Interviewer: The target is a GntR C-terminal domain-containing protein from Actinomycetes.

Target sequence: MRGALERLAAELALPRLAGDVSRLEEHTEGMRRAAAAEDVDAQARHGVAFHREIVRAAGNAFLITNWESLAVELWTHLSLTRVRTGLHENARDHEPIIEAFRRRDPDVGRLLQLHILGYAHEPIGAS

Starting nanobody, numbered sequentially: QVQLQESGGGLVQPGGSLRLSCTASESNVSIYLWGWYRQISGKERELVARIFGGVDYDDYSDSVKGRFTITRDNTKNTVYLQMNSLKRGDTAVYYCNARLFSGGQADKIWGQGTQVTVSS

This is the structural model for those sequences.
């Protein structure tokens, strides 16, 4: 559900975010700082805020309302607290999404969806 | 079952070049992110370069930027790493990594690695 909502949101937000990605960049920088401090809670907050910016930029109240109901912060925090050592990798994985917006890539929604699915199903200790 | 096969490693003098290749065994899988990682003896595996399938975005570690180039050929399910201006500090086992979506799950697969040795 989350992946489908955010894919649509990214497609709708593309014109607005392609012109100014600075709010997304603020959150990836916050994720990098959180990784350096080994602060899982701060990284989860910035990660969720990154995705919220995309959803809000779509400008559709139905998408925002449904997205907020998914408890994304709780699930993000749970994913990051499993046996993972990749806080820096998680922060870096958001950079291609920003570049896709900058380049006005029509596939930005698909990339965001795959990013979400990749973290939700990654096996413990197999990465 | 997807497997990755690396090739192209070997012994080269400082300043030399090598081209690594990595081919996925099955053509019916959708690989959305290719990566080259390396493990320098005594250190943890580190990212060298990565390339996305649907976006013109490649990413490099600072230590290789400007010297290495990652490319892909989707018709061959192959990723390449062109390594120029090689230095002794580039000596490592180089691993191919692919992120793909299979059976409703995201998965990461690793090659077995290829040795690159830069020595005079």
């Amino acid at each position: 559900m989350r992946g489908a909502l955010e894919r649509l949101a990214a497609e709708l937000a593309l014109p607005r975010l392609a012109g100014d990605v600075s709010r997304l960049e603020e959150h990836t920088e916050g994720m990098r700082r959180a990784a350096a401090a080994e602060d899982v809670d701060a990284q989860a907050r910035h990660g969720v805020a990154f995705h919220r910016e995309i959803v809000r930029a779509a400008g559709n109240a139905f998408l925002i309302t449904n997205w907020e109901s998914l408890a994304v912060e709780l699930w993000t925090h749970l994913s990051l607290t499993r046996v993972r050592t990749g806080l820096h990798e998680n922060a870096r994985d958001h950079e291609p999404i920003i570049e896709a917006f900058r380049r006005r890539d029509p596939d930005v929604g698909r990339l965001l969806q795959l990013h979400i699915l990749g973290y939700a199903h990654e096996p413990i200790g197999a990465s | 079952q997807v497997q990755l096969q690396e090739s192209g490693g070997g012994l080269v003098q400082p300043g030399g070049s090598l081209r690594l290749s990595c081919t996925a065994s099955e053509s019916n899988v959708s690989i959305y992110l290719w990566g080259w990682y390396r493990q320098i003896s005594g250190k943890e595996r580190e990212l060298v370069a990565r390339i996305f399938g649907g976006v013109d975005y490649d990413d490099y570690s600072d230590s290789v930027k400007g010297r290495f180039t990652i490319t892909r050929d989707n018709t061959k399910n192959t990723v390449y790493l062109q390594m120029n201006s090689l230095k002794r500090g580039d000596t490592a086992v180089y691993y191919c990594n692919a992120r793909l979506f299979s059976g409703g799950q995201a998965d990461k697969i690793w090659g077995q690695g290829t040795q690159v040795t830069v020595s005079s």

All structures and binding outcomes here are computed, not measured.

Say we engineer Y32→W in CDR1 and R99→I in CDR3. Gain, loss, or no real change in binding?

Designer: A predicted loss. Neither the starting binder nor this variant settles into a reliable pose, so contacts cannot explain it. The starting design remains the running best.

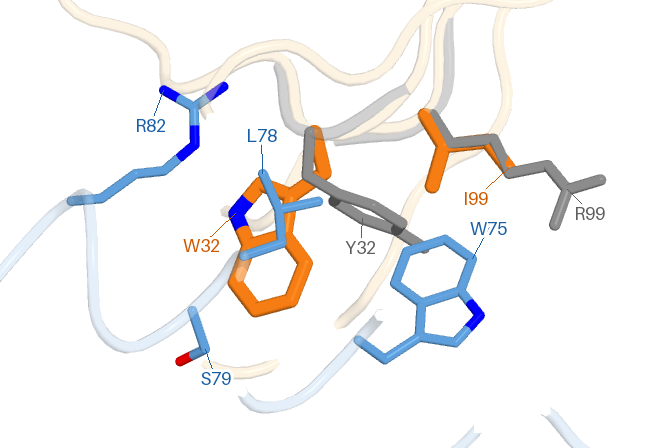
Y32→W and R99→I near target W75, L78, S79 and R82, with the old binder overlaid on the new pose, old side chains gray, new ones orange and target residues blue. Throughout, dashed lines are the polar contacts of just the one model drawn; the text goes by what most predictions agree on, which may be fewer bonds.

Interviewer: Weaker or stronger: the binder with S30→H in CDR1 and V55→H in CDR2?

Designer: Weaker, by prediction. Its placement is still too uncertain to say what either histidine does, and both are dropped.

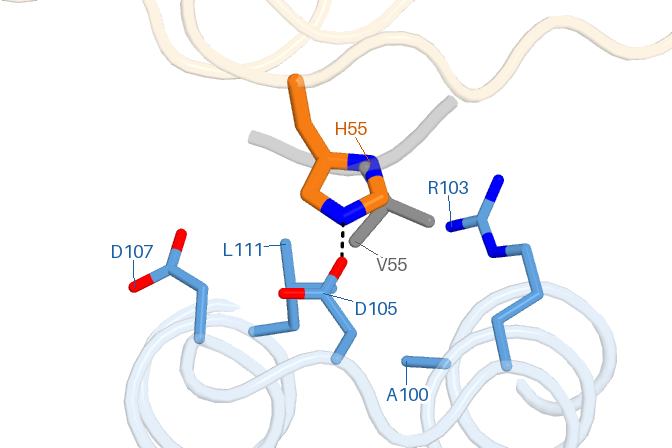
V55→H with target A100, R103, D105, D107 and L111.

Interviewer: After S30→D and, in CDR3, A106→V, does the binder bind more or less avidly?

Designer: More avidly, the predictions say, and a well-defined pose emerges. Binder D30 forms a salt bridge with target R110, while binder V106 rests against target L117 and G118. A complementary charge and a larger nonpolar side chain both make sense there, though their effects can't be separated. This becomes the running best.

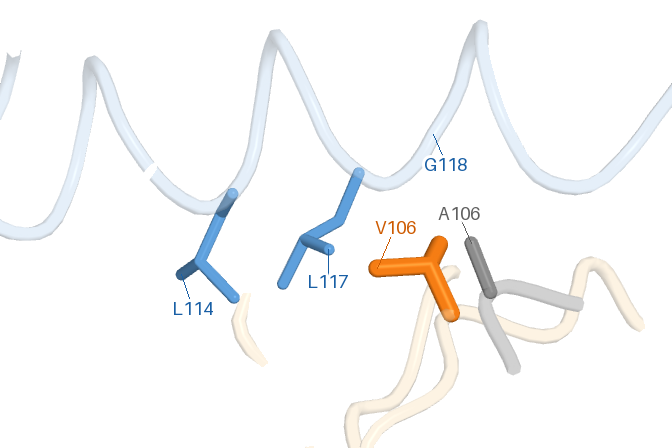
A106→V with target L114, L117 and G118.

Interviewer: Before I put F52→I in CDR2 and G104→W in CDR3 on the order sheet, do they hurt binding?

Designer: Yes, predicted binding suffers badly, and the pose becomes unreliable. In the running best, F52 lies against target P96 and L111, and G104 just grazes target L117. Isoleucine may cover less surface than the ring, or tryptophan may not fit where glycine does. Neither is kept.

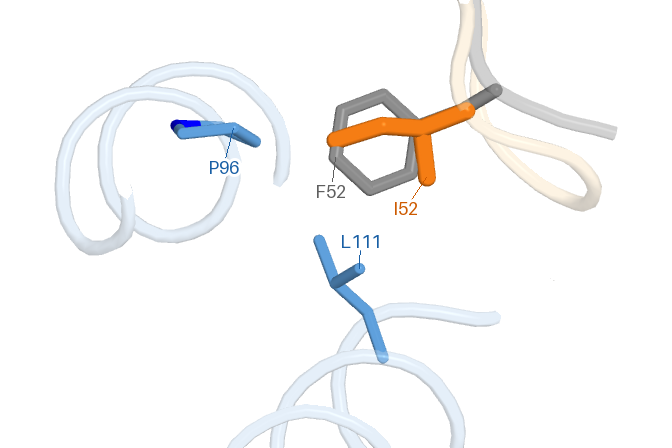
F52→I with target P96 and L111.

Interviewer: Say we make Y57→D in CDR2. Gain, loss, or no real change?

Designer: A large predicted loss, so the tyrosine stays. Its ring lies across target P96 and E99, whereas the aspartate variant has no dependable pose. The likely cost is losing a broad contact surface, perhaps compounded by putting a negative charge beside a glutamate.

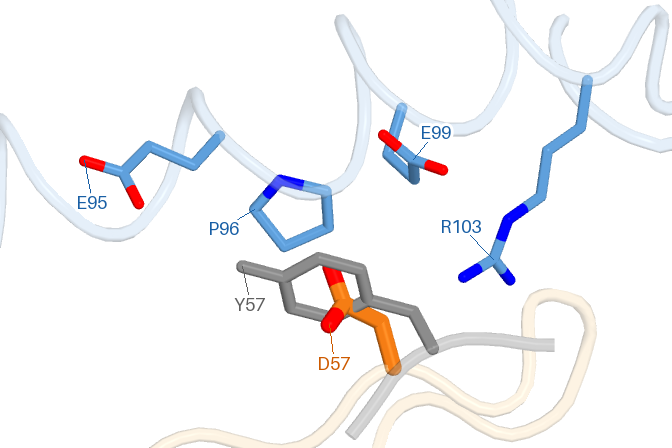
Y57→D with target E95, P96, E99 and R103.

Interviewer: Weaker or stronger with Y32→H and, in CDR2, D56→N?

Designer: Neither; the prediction is about the same. Histidine touches target L114 as tyrosine does. Asparagine gives up the salt bridge to target R103 but retains the backbone hydrogen bond to it, suggesting that the charge is dispensable. The running best stands.

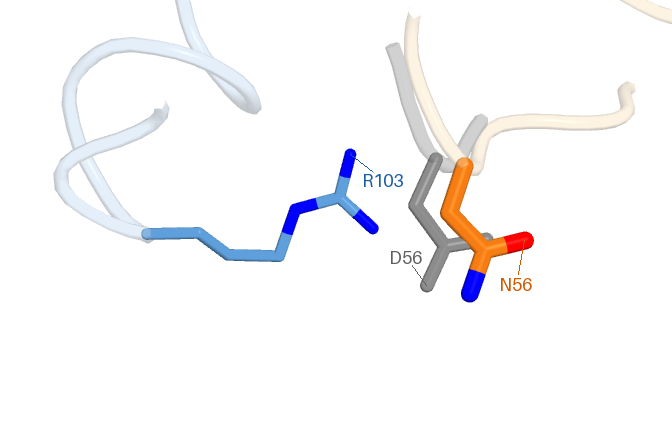
D56→N with target R103.

Interviewer: After F52→W, does it bind more or less avidly?

Designer: More avidly, in the model. The larger ring stays on target P96 but loses target L111. Meanwhile, binder R50 trades a hydrogen bond to the backbone of target R92 for a salt bridge with target E89. The benefit may come from that rearrangement as much as from the ring itself. W52 joins the running best.

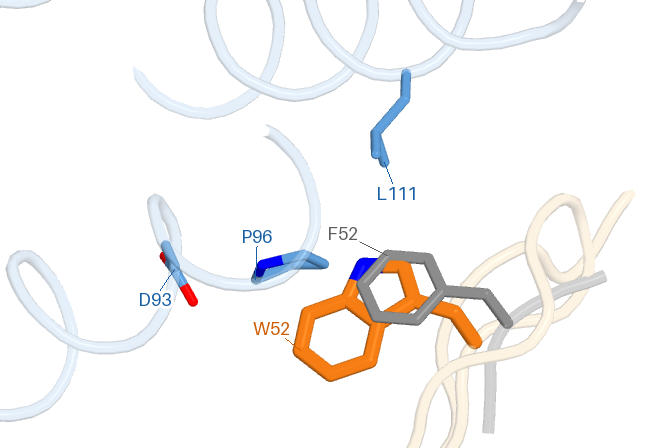
F52→W with target D93, P96 and L111.

Interviewer: Before I order V55→K with Y57→W, do they hurt?

Designer: Yes, binding is predicted to suffer. Position 55 leaves target L111 to form salt bridges with target D105 and D107. Position 57 shifts from target E95, P96 and E99 to A100, R103, D105 and L111. Binder K108 gains a salt bridge to target E122, but binder R50 loses its bridge to target E89, and binder D56 its backbone bond to target R103. The new contacts apparently don't repay the old ones, and both mutations are dropped.

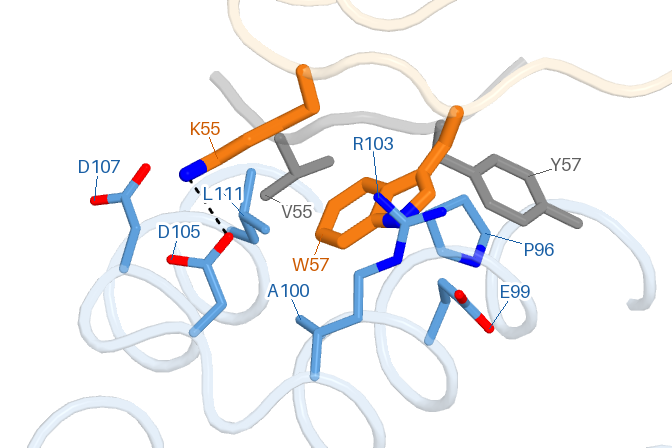
Y57→W and V55→K with target P96, E99, A100, R103, D105, D107 and L111.

Interviewer: Say we engineer V55→R alone. Gain, loss, or no real change?

Designer: A predicted loss. Arginine pairs with target D105 and touches target D107, giving up valine's contact with target L111. Binder R50 again swaps target E89 for R92, and although binder Y57 now touches target R103, binder D56 loses both links to it. Reaching the acidic loop seems to unsettle the neighbors, so valine stays.

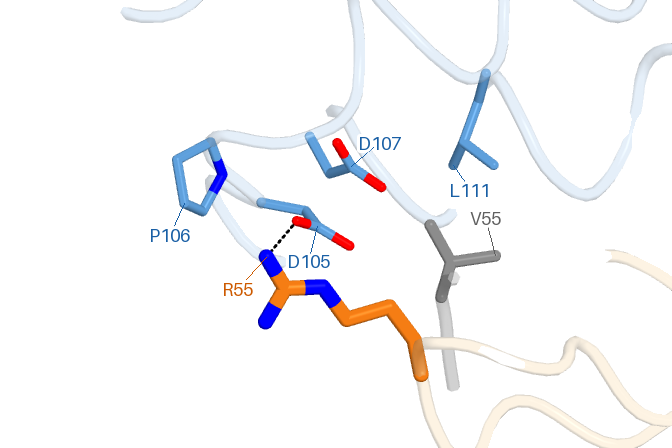
V55→R with target D105, P106, D107 and L111.

Interviewer: Weaker or stronger with D56→Y and G104→D?

Designer: Much weaker, by prediction, with no trustworthy pose, so neither is kept. Tyrosine may disrupt D56's backbone bond and salt bridge to target R103, or aspartate may sit poorly beside the nonpolar target L117. Both variants replacing binder G104 fare badly, but each carries a second mutation.

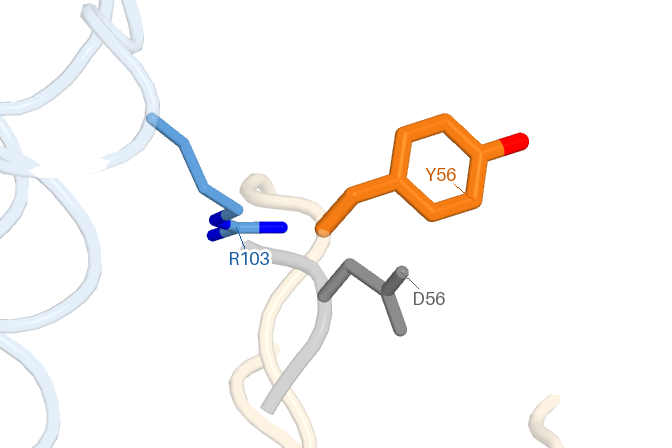
D56→Y with target R103.

Interviewer: After Y57→N, more or less avidly?

Designer: Far less avidly, the model says. The pose resting tyrosine on target E95, P96 and E99 gives way to an uncertain one. Asparagine is neutral, so charge alone is unlikely to explain the aspartate result; the missing ring is the common factor. Y57 stays.

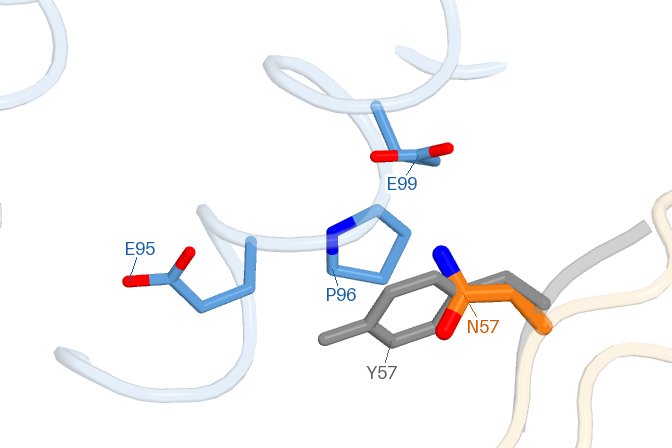
Y57→N with target E95, P96 and E99.

Interviewer: Before I order V55→I with D107→Y in the binder's CDR3, do they hurt?

Designer: No, they are predicted to help. Position 55 stays nonpolar, moving from target L111 to A100. Binder residue 107 makes no lasting contact before or after, so any effect there is probably indirect. Binder Q105 picks up target H121, while binder D56 loses its salt bridge to target R103. Neither mutation can take sole credit, and both enter the running best.

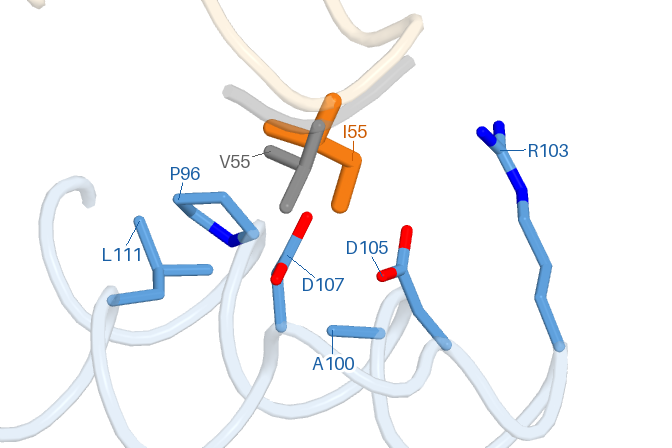
V55→I with target P96, A100, R103, D105, D107 and L111.

Interviewer: Say we engineer D59→E in CDR2 and V106→R. Gain, loss, or no real change?

Designer: A large predicted loss, leaving no reliable pose. In the running best, D59 pairs with target R92, and V106 sits against target L117 and G118. Glutamate preserves the charge, while arginine brings a long, charged side chain to a nonpolar spot. That makes arginine the likelier cause, but both are set aside.

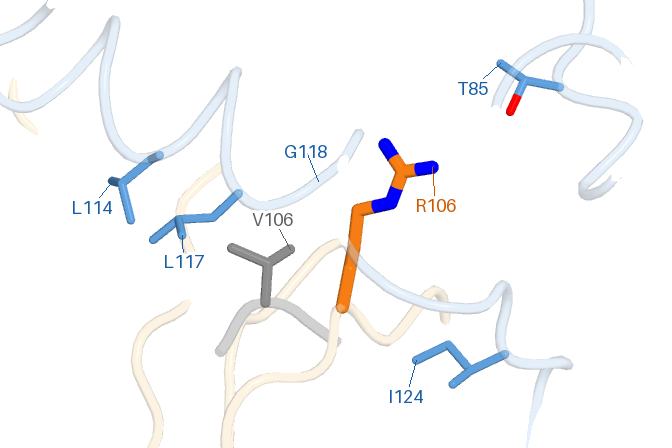
V106→R with target T85, L114, L117, G118 and I124.

Interviewer: Weaker or stronger with L100→I and Q105→V, both in CDR3?

Designer: Neither, as modelled. Binder position 100 has no persistent contact either way, and V105 loses glutamine's contact with target H121, which apparently contributes little. The running best is unchanged.

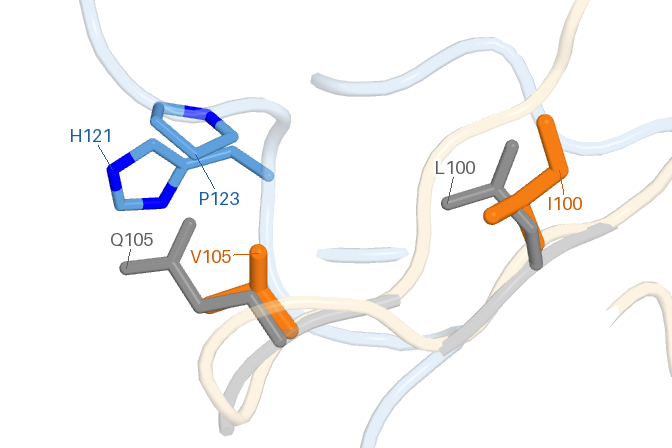
Q105→V and L100→I with target H121 and P123.

Interviewer: After Y32→F with D59→E, more or less avidly?

Designer: More avidly, according to the prediction, and both are kept. Phenylalanine stays against target L114, where shedding the hydroxyl may suit a nonpolar neighbor, although histidine is tolerated too. E59 only brushes target R92, losing the salt bridge, so the contacts don't clearly explain the gain. Its presence here also points to V106→R as the problem in the earlier pair.

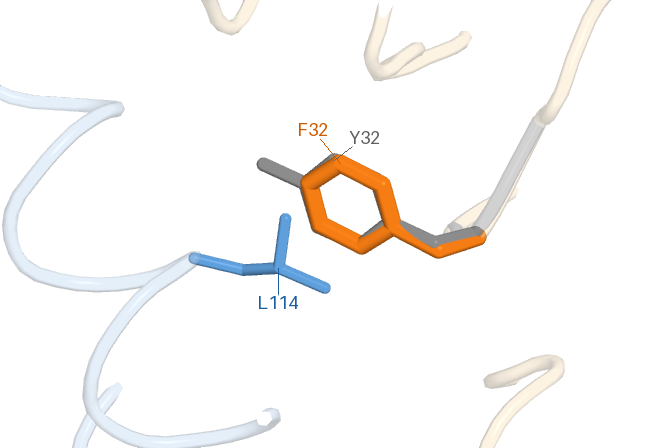
Y32→F with target L114.

Interviewer: Which design comes out best overall?

Designer: That last variant, predicted to bind far better than the start and with a confident interface. It carries S30→D, Y32→F, F52→W, V55→I, D59→E, A106→V and D107→Y.

Final sequence: QVQLQESGGGLVQPGGSLRLSCTASESNVDIFLWGWYRQISGKERELVARIWGGIDYDEYSDSVKGRFTITRDNTKNTVYLQMNSLKRGDTAVYYCNARLFSGGQVYKIWGQGTQVTVSS

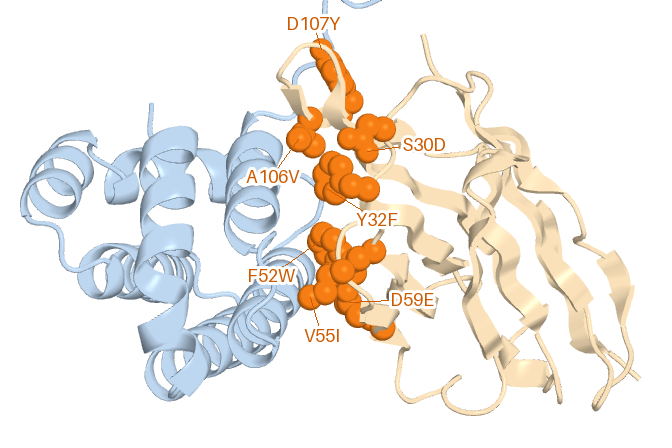
The final complex, with the target pale blue, the binder pale orange and side chains that differ from the start as orange spheres.

Interviewer: What does this target want from a binder?

Designer: The predictions favor aromatic and nonpolar side chains against its helices. In the final CDR2, W52 covers target P96 and L111, I55 meets target E99 and A100, and Y57 spans target E95, P96 and E99. Binder F32, F101 and V106 together cover target L114, L117 and G118.

Polar contacts complete the interface. Binder D30 pairs with target R110, binder R50 with target D93, and binder R99 with target E89 and D93, while binder D56 holds a backbone hydrogen bond to target R103. From the framework, Y37 hydrogen-bonds to target E89 and L47 leans on target R92.

The predictions argue most clearly against small polar residues at binder position 57 and a long positive side chain at 55. On evidence from paired mutations, they also discourage losing the ring at 52, replacing G104 or putting arginine at 106. Salt bridges from 56 and 59 appear optional, and adding one elsewhere need not help if it displaces contacts already in place.